# Reading an antibody interface on an ACT domain, one mutant at a time

The surface in question was a helical face studded with arginines, with a patch of nonpolar side chains running through it and a couple of acidic residues towards one edge. It belonged to an ACT domain-containing protein from Bacteroidales, and the sequence shown may be only one domain of that protein. The binder was an antibody Fv, a heavy-chain and a light-chain variable domain, and it covered this face with loops from both chains. The structures and the binding outcomes discussed here all came from a structure prediction model; none was measured.

Target, ACT domain-containing protein: MDKDILFPRSTDASSLMVACRPQDYSASVIARAVEDCGAHVINLNVLASHTSHGDVQVALRIDRRNPVPAARSLRRFGYEVVEIDAPEADDPYAEQARSRANELLRYLEI

Starting binder, heavy-chain and light-chain: VH: EVQLVESGGGLVQPGGSLKLSCAASGFILRDSVLHWVRQASGKGLEWVGRILVMGSPTATAYAASMRGRLTISRDDSKNTAFLQMNSLKSDDTAMYYCVIISEMYGTQWGQGTLVTVSS VL: DIVMTQSPLSLSVTPGEPASISCRSSQSLYFPLGTYDLEWYLQKPGQSPQPLIYLASNRYSGVPDRFSGSGSGTDFTLKIIRVEAEDAGTYYCMQDLQLPYTFGQGTRLEIK

Predicted complex (target, then binder):
């Protein structure tokens, strides 16, 4: 199975990783949090690995280049946003912000 | 089209209890995260608590100043949220607002309901 | 808790002139991709707060373009390019990065 068929990358999509306790996982609630910002879920995958705290990790791909509104919504719905990955762009602020977010999340995790 | 209407405020003695309601229209409340915010007369705004859409034991969170005295609940069949307040003190006198925060629709505040705690 | 501090606490402005309100947080409000979890609200007398700005710099739908937000880290500013009479009221900043959400103490804007 070609991973690019299952998990296509495009300039019109972005990716997020969220975490929650096993009892708080709900695909329908996660999808609603994403759709609350007008976006749609392209992929939702529950990872086999857990965080160091035993949390479930969920990989999301959405139909928006800017994942920030969806990330904010997911956090408001009670999910921890672990990572954000947006398409490459000429905007240096978007790249710097993504790098800083990933670094901060690493500090909070460890 | 989205509307929140608070009710149930009124005059109550210190140590008393009161249950506020927040009736929602134009959207389905069980699909939304709902917050309560209060404002004492002539003062600033204070977040009081919220209820998530999930059915987990941690679906609610409360401000430290209100811990142990509040319960936020929801009746999905009535599209209505509630704020149960117990052991009320005079400094709980405030306008109480219910608020939803949505990336699509923005932040929606109700008109507020006044709670007066006075002997 | 994140403490939000506004200045000035009161401001009197002649119609047509600019206004500027500052908000400082006790810790960074950074959110990914160059954004900050800071909101601005206007509460007109006798009304509930109405939203103006989200993510420090984005206007909510229906908010006039004379309102603009800026800032980063811990220092944020709301500007009104040409103040109008309908802009009178109390302005609040709020952080929604972490619970409990906290508000600045407010800035009362009066129109001369």
């Amino acid at each position: 199975m070609d991973k690019d068929i299952l998990f296509p990358r495009s300039t019109d999509a972005s990716s997020l990783m969220v975490a929650c306790r096993p009892q708080d996982y709900s695909a329908s609630v996660i999808a609603r949090a994403v759709e609350d910002c007008g976006a749609h879920v392209i992929n939702l995958n529950v990872l086999a690995s857990h965080t160091s705290h035993g949390d479930v990790q969920v990989a999301l791909r959405i139909d928006r280049r800017n994942p920030v509104p969806a990330a904010r919504s997911l956090r408001r719905f009670g999910y921890e946003v672990v990572e954000i990955d947006a398409p490459e762009a000429d905007d240096p602020y978007a790249e710097q912000a993504r790098s800083r977010a990933n670094e901060l999340l690493r500090y909070l995790e460890i | 089209e989205v509307q929140l209407v608070e009710s149930g405020g009124g005059l109550v003695q210190p140590g008393g209890s009161l249950k506020l309601s927040c009736a929602a229209s134009g959207f389905i409340l069980r699909d939304s995260v709902l917050h309560w915010v209060r404002q004492a007369s002539g003062k600033g705004l204070e977040w009081v608590g919220r209820i998530l859409v999930m059915g987990s034991p941690t679906a609610t969170a409360y401000a430290a100043s209100m811990r142990g005295r509040l319960t936020i609940s929801r009746d999905d069949s009535k599209n209505t949220a509630f704020l149960q307040m117990n052991s009320l003190k005079s400094d709980d006198t405030a306008m109480y607002y219910c608020v939803i925060i949505s990336e699509m629709y923005g932040t929606q505040w109700g008109q507020g309901t006044l709670v007066t705690v006075s002997s | 808790d994140i403490v939000m501090t506004q200045s000035p606490l009161s401001l009197s402005v002649t119609p047509g002139e600019p206004a500027s309100i500052s908000c400082r947080s006790s810790q960074s409000l950074y959110f990914p991709l160059g954004t900050y979890d800071l909101e601005w609200y206007l509460q007109k007398p006798g009304q509930s707060p109405q939203p103006l700005i989200y993510l420090a710099s984005n206007r909510y739908s229906g908010v006039p373009d004379r309102f603009s937000g800026s800032g980063s880290g811990t220092d944020f500013t709301l500007k009104i390019i040409r103040v109008e009479a309908e802009d009178a009221g109390t302005y609040y900043c709020m952080q929604d990065l972490q619970l409990p959400y906290t508000f600045g103490q407010g800035t009362r804007l009066e129109i001369k």

Residues were numbered sequentially along each chain as shown, not by an antibody scheme.

In the starting model, the light-chain acids D37, E39 and D96 formed salt bridges with target arginines, chiefly R72. Heavy-chain E103 did the same from CDR-H3, reaching R72 and R76. Heavy-chain V33, L52 and V53 packed against target F77, while light-chain F31 and L33 covered target V68. Heavy-chain D31 paired with target R32 at the edge. This was the first running best, and each mutant below was compared with whichever design held that place at the time.

## 1. Heavy-chain D31N with light-chain L55Q

With D31N and L55Q in the binder, the prediction was a design likely on par with the running best, which stayed as it was. In CDR-H1, D31 had both packed on target R32 and formed a salt bridge with it; N31 kept only the packing. In CDR-L2, Q55 still packed on target R72, as L55 had. Elsewhere, heavy-chain E103 lost its salt bridge with R72, while light-chain T35 gained a hydrogen bond to that arginine. Perhaps the loss of one charge mattered little because other binder acids still faced the arginines.

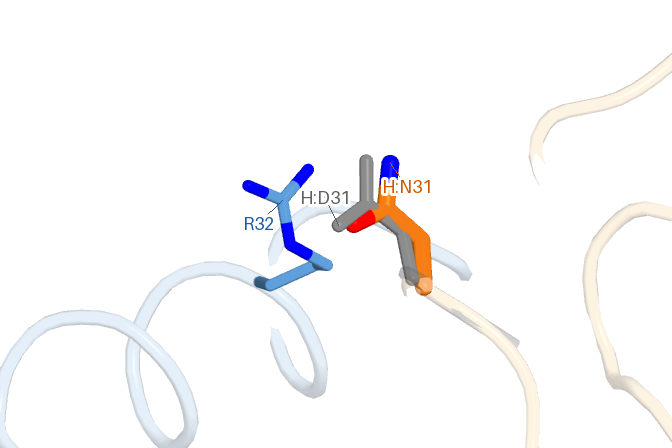
Close-up of heavy-chain D31N, with the old side chain in gray, the new one in orange and target R32 in blue. Here and below, any dashes link polar atoms that lie close in one sampled model; the discussion ignores those that don't recur across predictions.

## 2. Heavy-chain D31G with light-chain D96Q

In summary, for D31G and D96Q together, the predicted direction of binding to the target was neither up nor down, and the running best was kept. G31 had no side chain to offer, but its backbone hydrogen-bonded to target R32. In CDR-L3, D96 had formed salt bridges with target R72 and R76; Q96 kept a hydrogen bond to R76. A plausible reading is that a polar, uncharged side chain could still satisfy an arginine here, though the pairing left neither substitution tested alone.

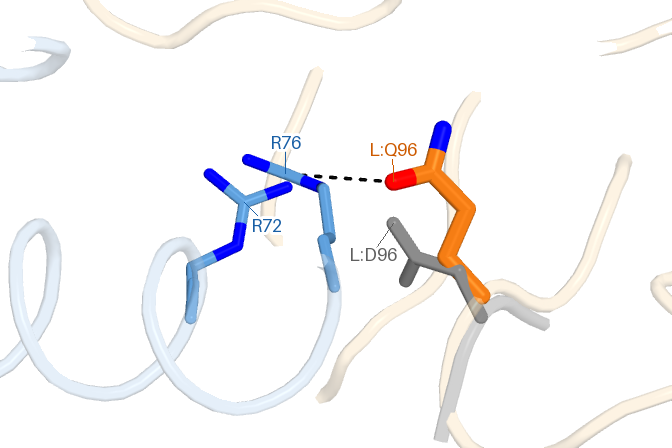
Close-up of light-chain D96Q, showing target R72 and R76.

## 3. Heavy-chain V33E

What V33E produced, where the target was concerned, was much weaker predicted binding, so the running best was retained. V33 sat in CDR-H1 and packed on target F77, a greasy aromatic side chain. With glutamate there, the model no longer placed the residue with any confidence, so its new contacts could not be read. The likely problem was a charged side chain replacing a nonpolar one against phenylalanine.

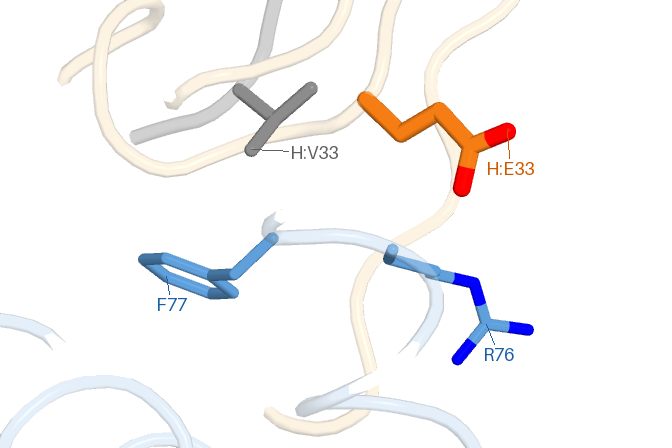
Close-up of heavy-chain V33E, showing target R76 and F77.

## 4. Light-chain L33K with light-chain T35P

Scoring L33K and T35P together suggested poorer binding to the target, and the running best did not change. Both residues were in CDR-L1. L33 had packed on target P67, V68 and I84, an entirely nonpolar set, whereas T35 had only grazed V68. Neither replacement was placed confidently. Lysine's charge was a poor match for that nonpolar pocket, which may have contributed, but proline changed the same loop and the two effects could not be separated.

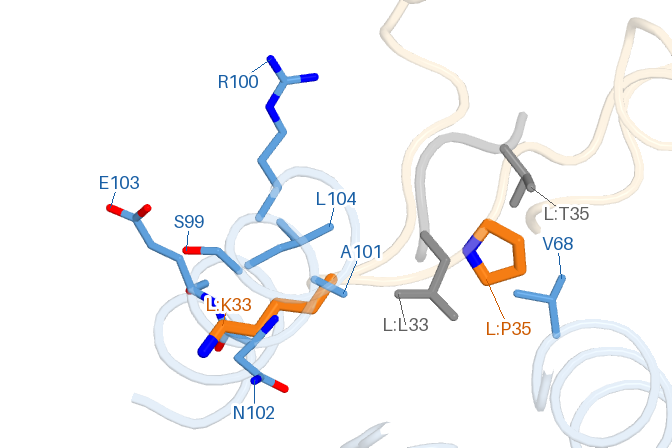
Light-chain L33K and T35P laid onto the earlier design's pose, with target residues including V68 and R100.

## 5. Light-chain Y30F with light-chain P32S

Introducing Y30F and P32S gave no shift in predicted binding, and the running best carried on unchanged. Y30, in CDR-L1, had no steady contact with the target, and F30 had none either. P32 had packed on target I84; the smaller S32 made only glancing contact with I84 and V68. Neighbouring F31 now packed on I84 as well, which may have made up for the lost proline contact.

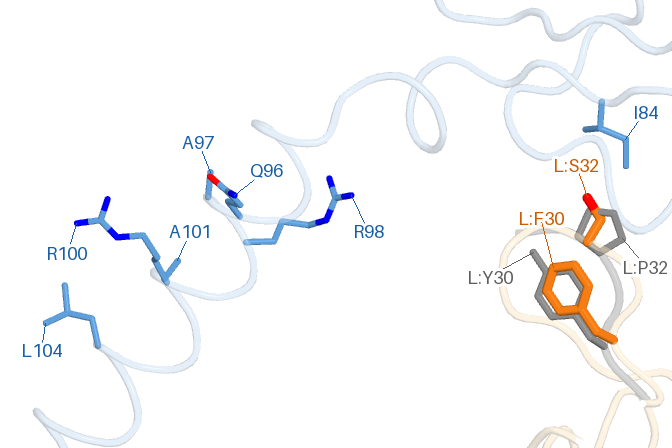
Close-up of light-chain P32S and Y30F, with target residues including I84 and Q96.

## 6. Light-chain L55D

It seemed, from the prediction, that the L55D variant would bind the target about as strongly as the running best, which was kept. The new acid in CDR-L2 formed a salt bridge with target R72, where L55 had simply packed. At the same time, light-chain E39 and D96 lost their own salt bridges with R72. The likely explanation is a trade: with several acids already around one arginine, another added little.

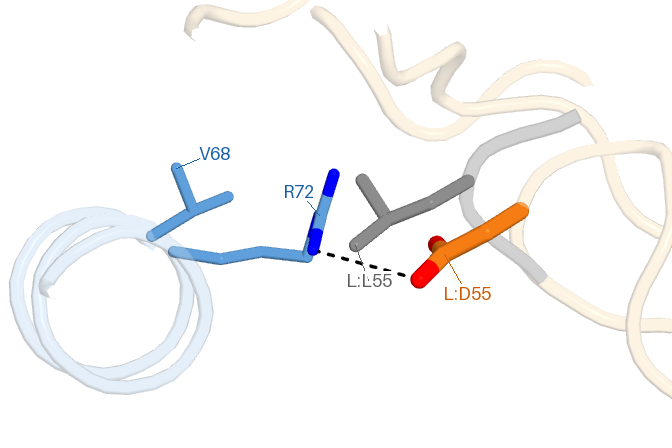
Close-up of light-chain L55D, showing target V68 and R72.

## 7. Heavy-chain D31H with heavy-chain I101F

With D31H and I101F in the binder, the prediction was likely a better binder than the running best, and this mutant took its place. H31 packed on target R32 and hydrogen-bonded to it, in place of the aspartate's salt bridge. In CDR-H3, F101 packed on target R76, just as I101 had. An aromatic ring can stack favorably with arginine, which may have helped, but the two substitutions arrived together and neither could claim the gain.

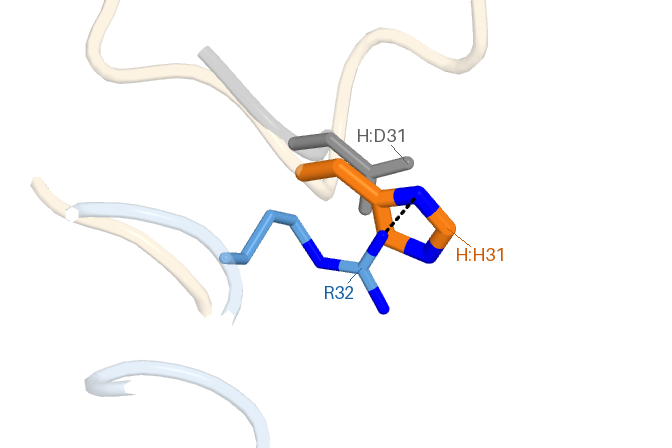
Close-up of heavy-chain D31H, showing target R32.

## 8. Heavy-chain F101V

In summary, for F101V the predicted direction of binding was sharply downward, and F101 stayed in the running best. V101 still packed on target R76, and heavy-chain V33 moved onto R76 too, while light-chain D96 lost its salt bridge with that residue. This was a single substitution, so it spoke directly about position 101: in this design, phenylalanine was strongly preferred to valine. Valine's smaller, non-aromatic side chain probably covered the arginine less well.

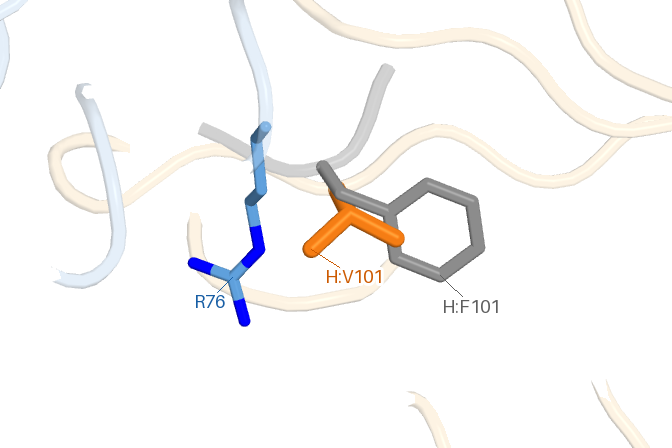
Close-up of heavy-chain F101V, showing target R76.

## 9. Light-chain F31D with light-chain D96Y

What F31D and D96Y produced together, where the target was concerned, was much weaker predicted binding, and the running best stood. F31, in CDR-L1, had packed across target V68, A71, R72 and R75. D96, in CDR-L3, had formed salt bridges with R72 and R76. Neither new residue was placed with confidence. The pair removed a broad aromatic contact and an acid at once, either of which might have been costly; the mutant did not say which.

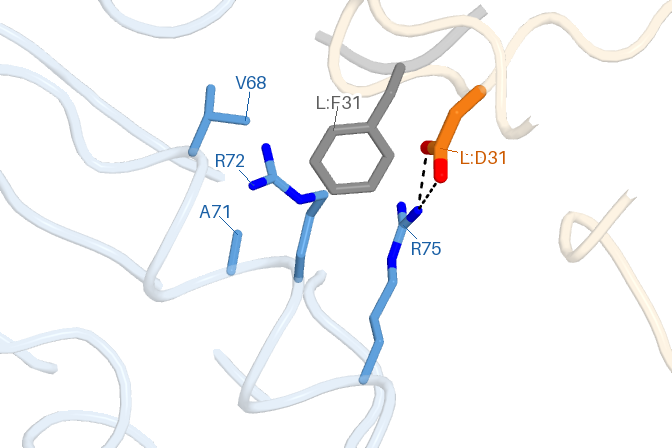
Close-up of light-chain F31D, showing target V68, A71, R72 and R75.

## 10. Heavy-chain V33E

Scoring V33E, now made in the improved background, suggested much poorer binding to the target, so V33 remained. This time the model did place the glutamate, and it packed on target R76 and formed a salt bridge with it. The valine's packing on F77 was gone, and heavy-chain L52 no longer touched G78. The new charge pair apparently did not repay the lost nonpolar contact. A modelled salt bridge, then, was no guarantee of a better predicted binder.

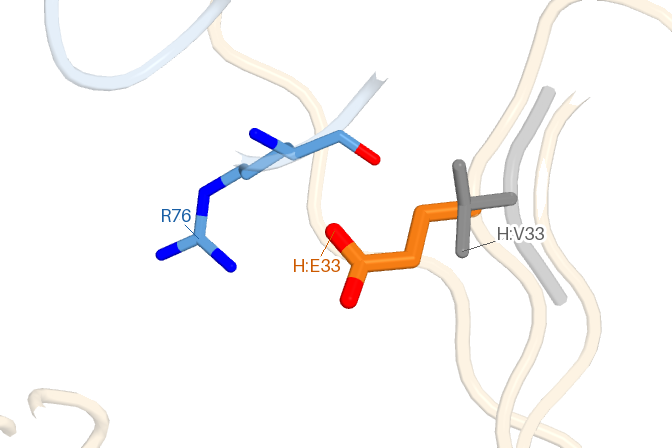
Heavy-chain V33E with the old binder laid onto the new pose, showing target R76.

## 11. Heavy-chain S102T

Introducing S102T gave an improvement in predicted binding, and the mutant became the running best. The residue was in CDR-H3, beside target D36. In the design it replaced, S102 had only brushed against D36, and T102 did no more. The substitution added a single methyl group and kept the hydroxyl. The contacts did not explain the gain.

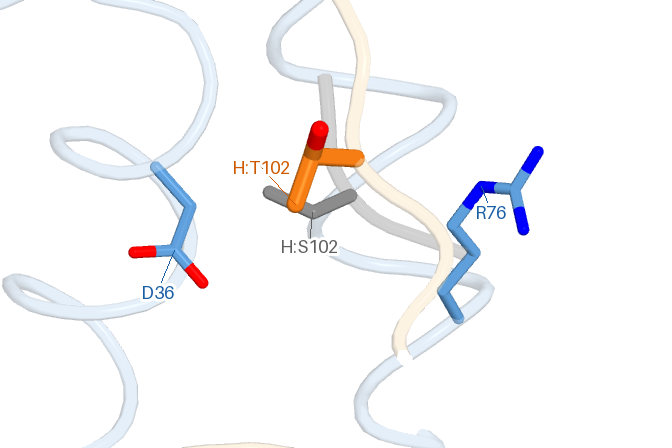
Close-up of heavy-chain S102T, showing target D36 and R76.

## 12. Heavy-chain L52H with light-chain T35W

It seemed, from the prediction, that the L52H and T35W variant would bind the target far less strongly than the running best, which was left alone. L52, in CDR-H2, had packed on target F77 and G78. T35, in CDR-L1, had packed on V68. Neither histidine nor tryptophan was placed confidently. Swapping a nonpolar leucine for a more polar histidine beside F77 may have hurt, and so may the much bulkier tryptophan; the blame could not be divided.

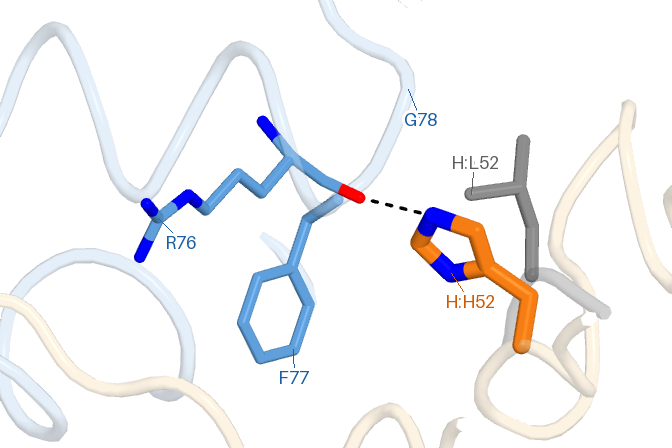
Close-up of heavy-chain L52H, showing target R76, F77 and G78.

## 13. Light-chain D37R

With D37R in the binder, the prediction was likely a much poorer binder than the running best, so D37 was kept. In CDR-L1, this aspartate had formed salt bridges with target R72 and R75. The arginine that replaced it could not be placed with confidence. The inference was simple: a positive charge had been put where the target was already strongly positive, so attraction probably gave way to repulsion. As a lone substitution, it tied the result to this position.

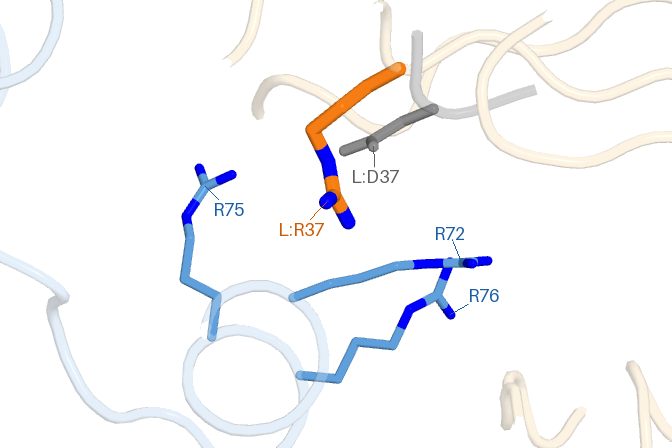
Close-up of light-chain D37R, showing target R72, R75 and R76.

## 14. Heavy-chain M54I with light-chain Y30S

In summary, for M54I and Y30S together, the predicted direction of binding was upward, and both substitutions entered the running best. M54, in CDR-H2, had packed on target S26 and V29; I54 packed on V29 alone. Light-chain position 30 had no steady target contact before or after. The branched, nonpolar isoleucine suited a valine neighbour, but the contacts had not grown, so they did not account for the gain, nor could it be assigned to one substitution.

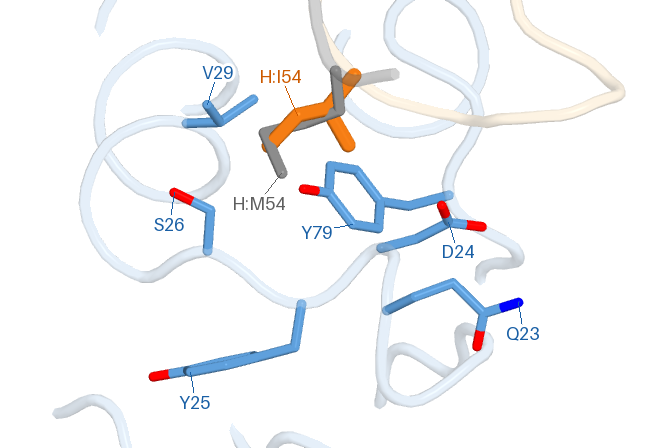
Close-up of heavy-chain M54I, with target residues including S26 and V29.

## 15. Heavy-chain P57Y with heavy-chain Y105S

What P57Y and Y105S produced together, where the target was concerned, was weaker predicted binding, and the running best held. In CDR-H2, P57 had barely reached target R21, whereas Y57 hydrogen-bonded to R21 and D24 and packed on Q23 and D24. In CDR-H3, Y105 had packed on target G38, and S105 made no steady contact. Heavy-chain V53 also lost its packing on V29 and F77. The new polar contacts at the edge perhaps could not offset those losses, though the pair remained unresolved.

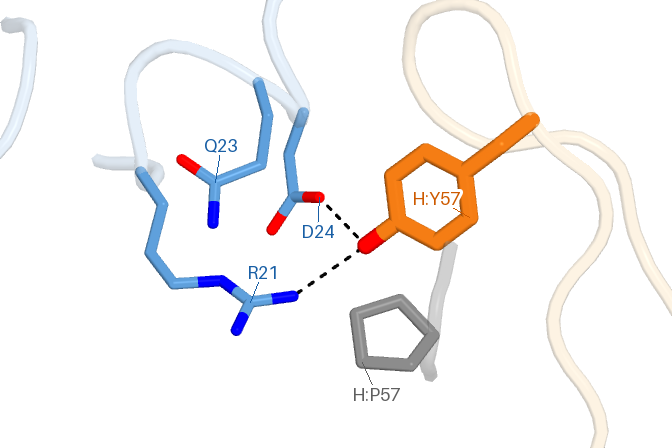
Heavy-chain P57Y with the old binder laid onto the new pose, showing target R21, Q23 and D24.

## The overall best

The best design was therefore the one reached with M54I and Y30S. It carried heavy-chain D31H, M54I, I101F and S102T, plus light-chain Y30S, and was predicted to bind much better than the starting design. The model held its interface with moderate confidence.

Final binder, heavy-chain and light-chain: VH: EVQLVESGGGLVQPGGSLKLSCAASGFILRHSVLHWVRQASGKGLEWVGRILVIGSPTATAYAASMRGRLTISRDDSKNTAFLQMNSLKSDDTAMYYCVIFTEMYGTQWGQGTLVTVSS VL: DIVMTQSPLSLSVTPGEPASISCRSSQSLSFPLGTYDLEWYLQKPGQSPQPLIYLASNRYSGVPDRFSGSGSGTDFTLKIIRVEAEDAGTYYCMQDLQLPYTFGQGTRLEIK

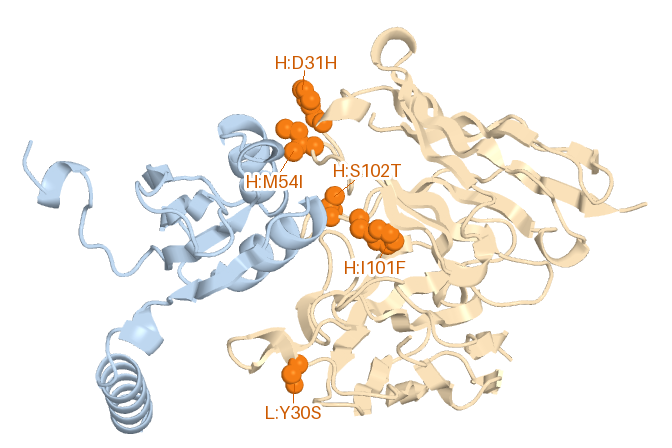
The whole final complex, with the target in pale blue, the binder in pale orange and the side chains that differ from the start as orange spheres.

## What this target wanted from a binder

The predictions favored acids facing the helix arginines. Light-chain D37 was the clearest case, since reversing its charge alone was predicted to be very costly. Light-chain E39 and heavy-chain E103 made similar salt bridges but were never substituted. Light-chain D96 was less strict: glutamine passed in one pair, while tyrosine failed in another alongside the loss of F31.

Target F77 favored a nonpolar partner. Heavy-chain V33 filled that role, and glutamate there was predicted to be much worse in two backgrounds, even with a salt bridge to R76. Heavy-chain L52 and light-chain L33 and F31 also made nonpolar contacts, and polar or charged replacements fared poorly, but always in pairs, so those lessons are provisional.

At heavy-chain 101, over R76, phenylalanine was strongly favored over valine. Heavy-chain T102 was favored over serine for reasons the contacts did not show. Heavy-chain 31 and light-chain 55 looked tolerant, and H31 and I54 came with gains they shared with other substitutions.

What the predictions advised against was a positive charge at light-chain 37, an acid at heavy-chain 33, and trading nonpolar cover for a new polar contact on the assumption that the contact would pay for itself.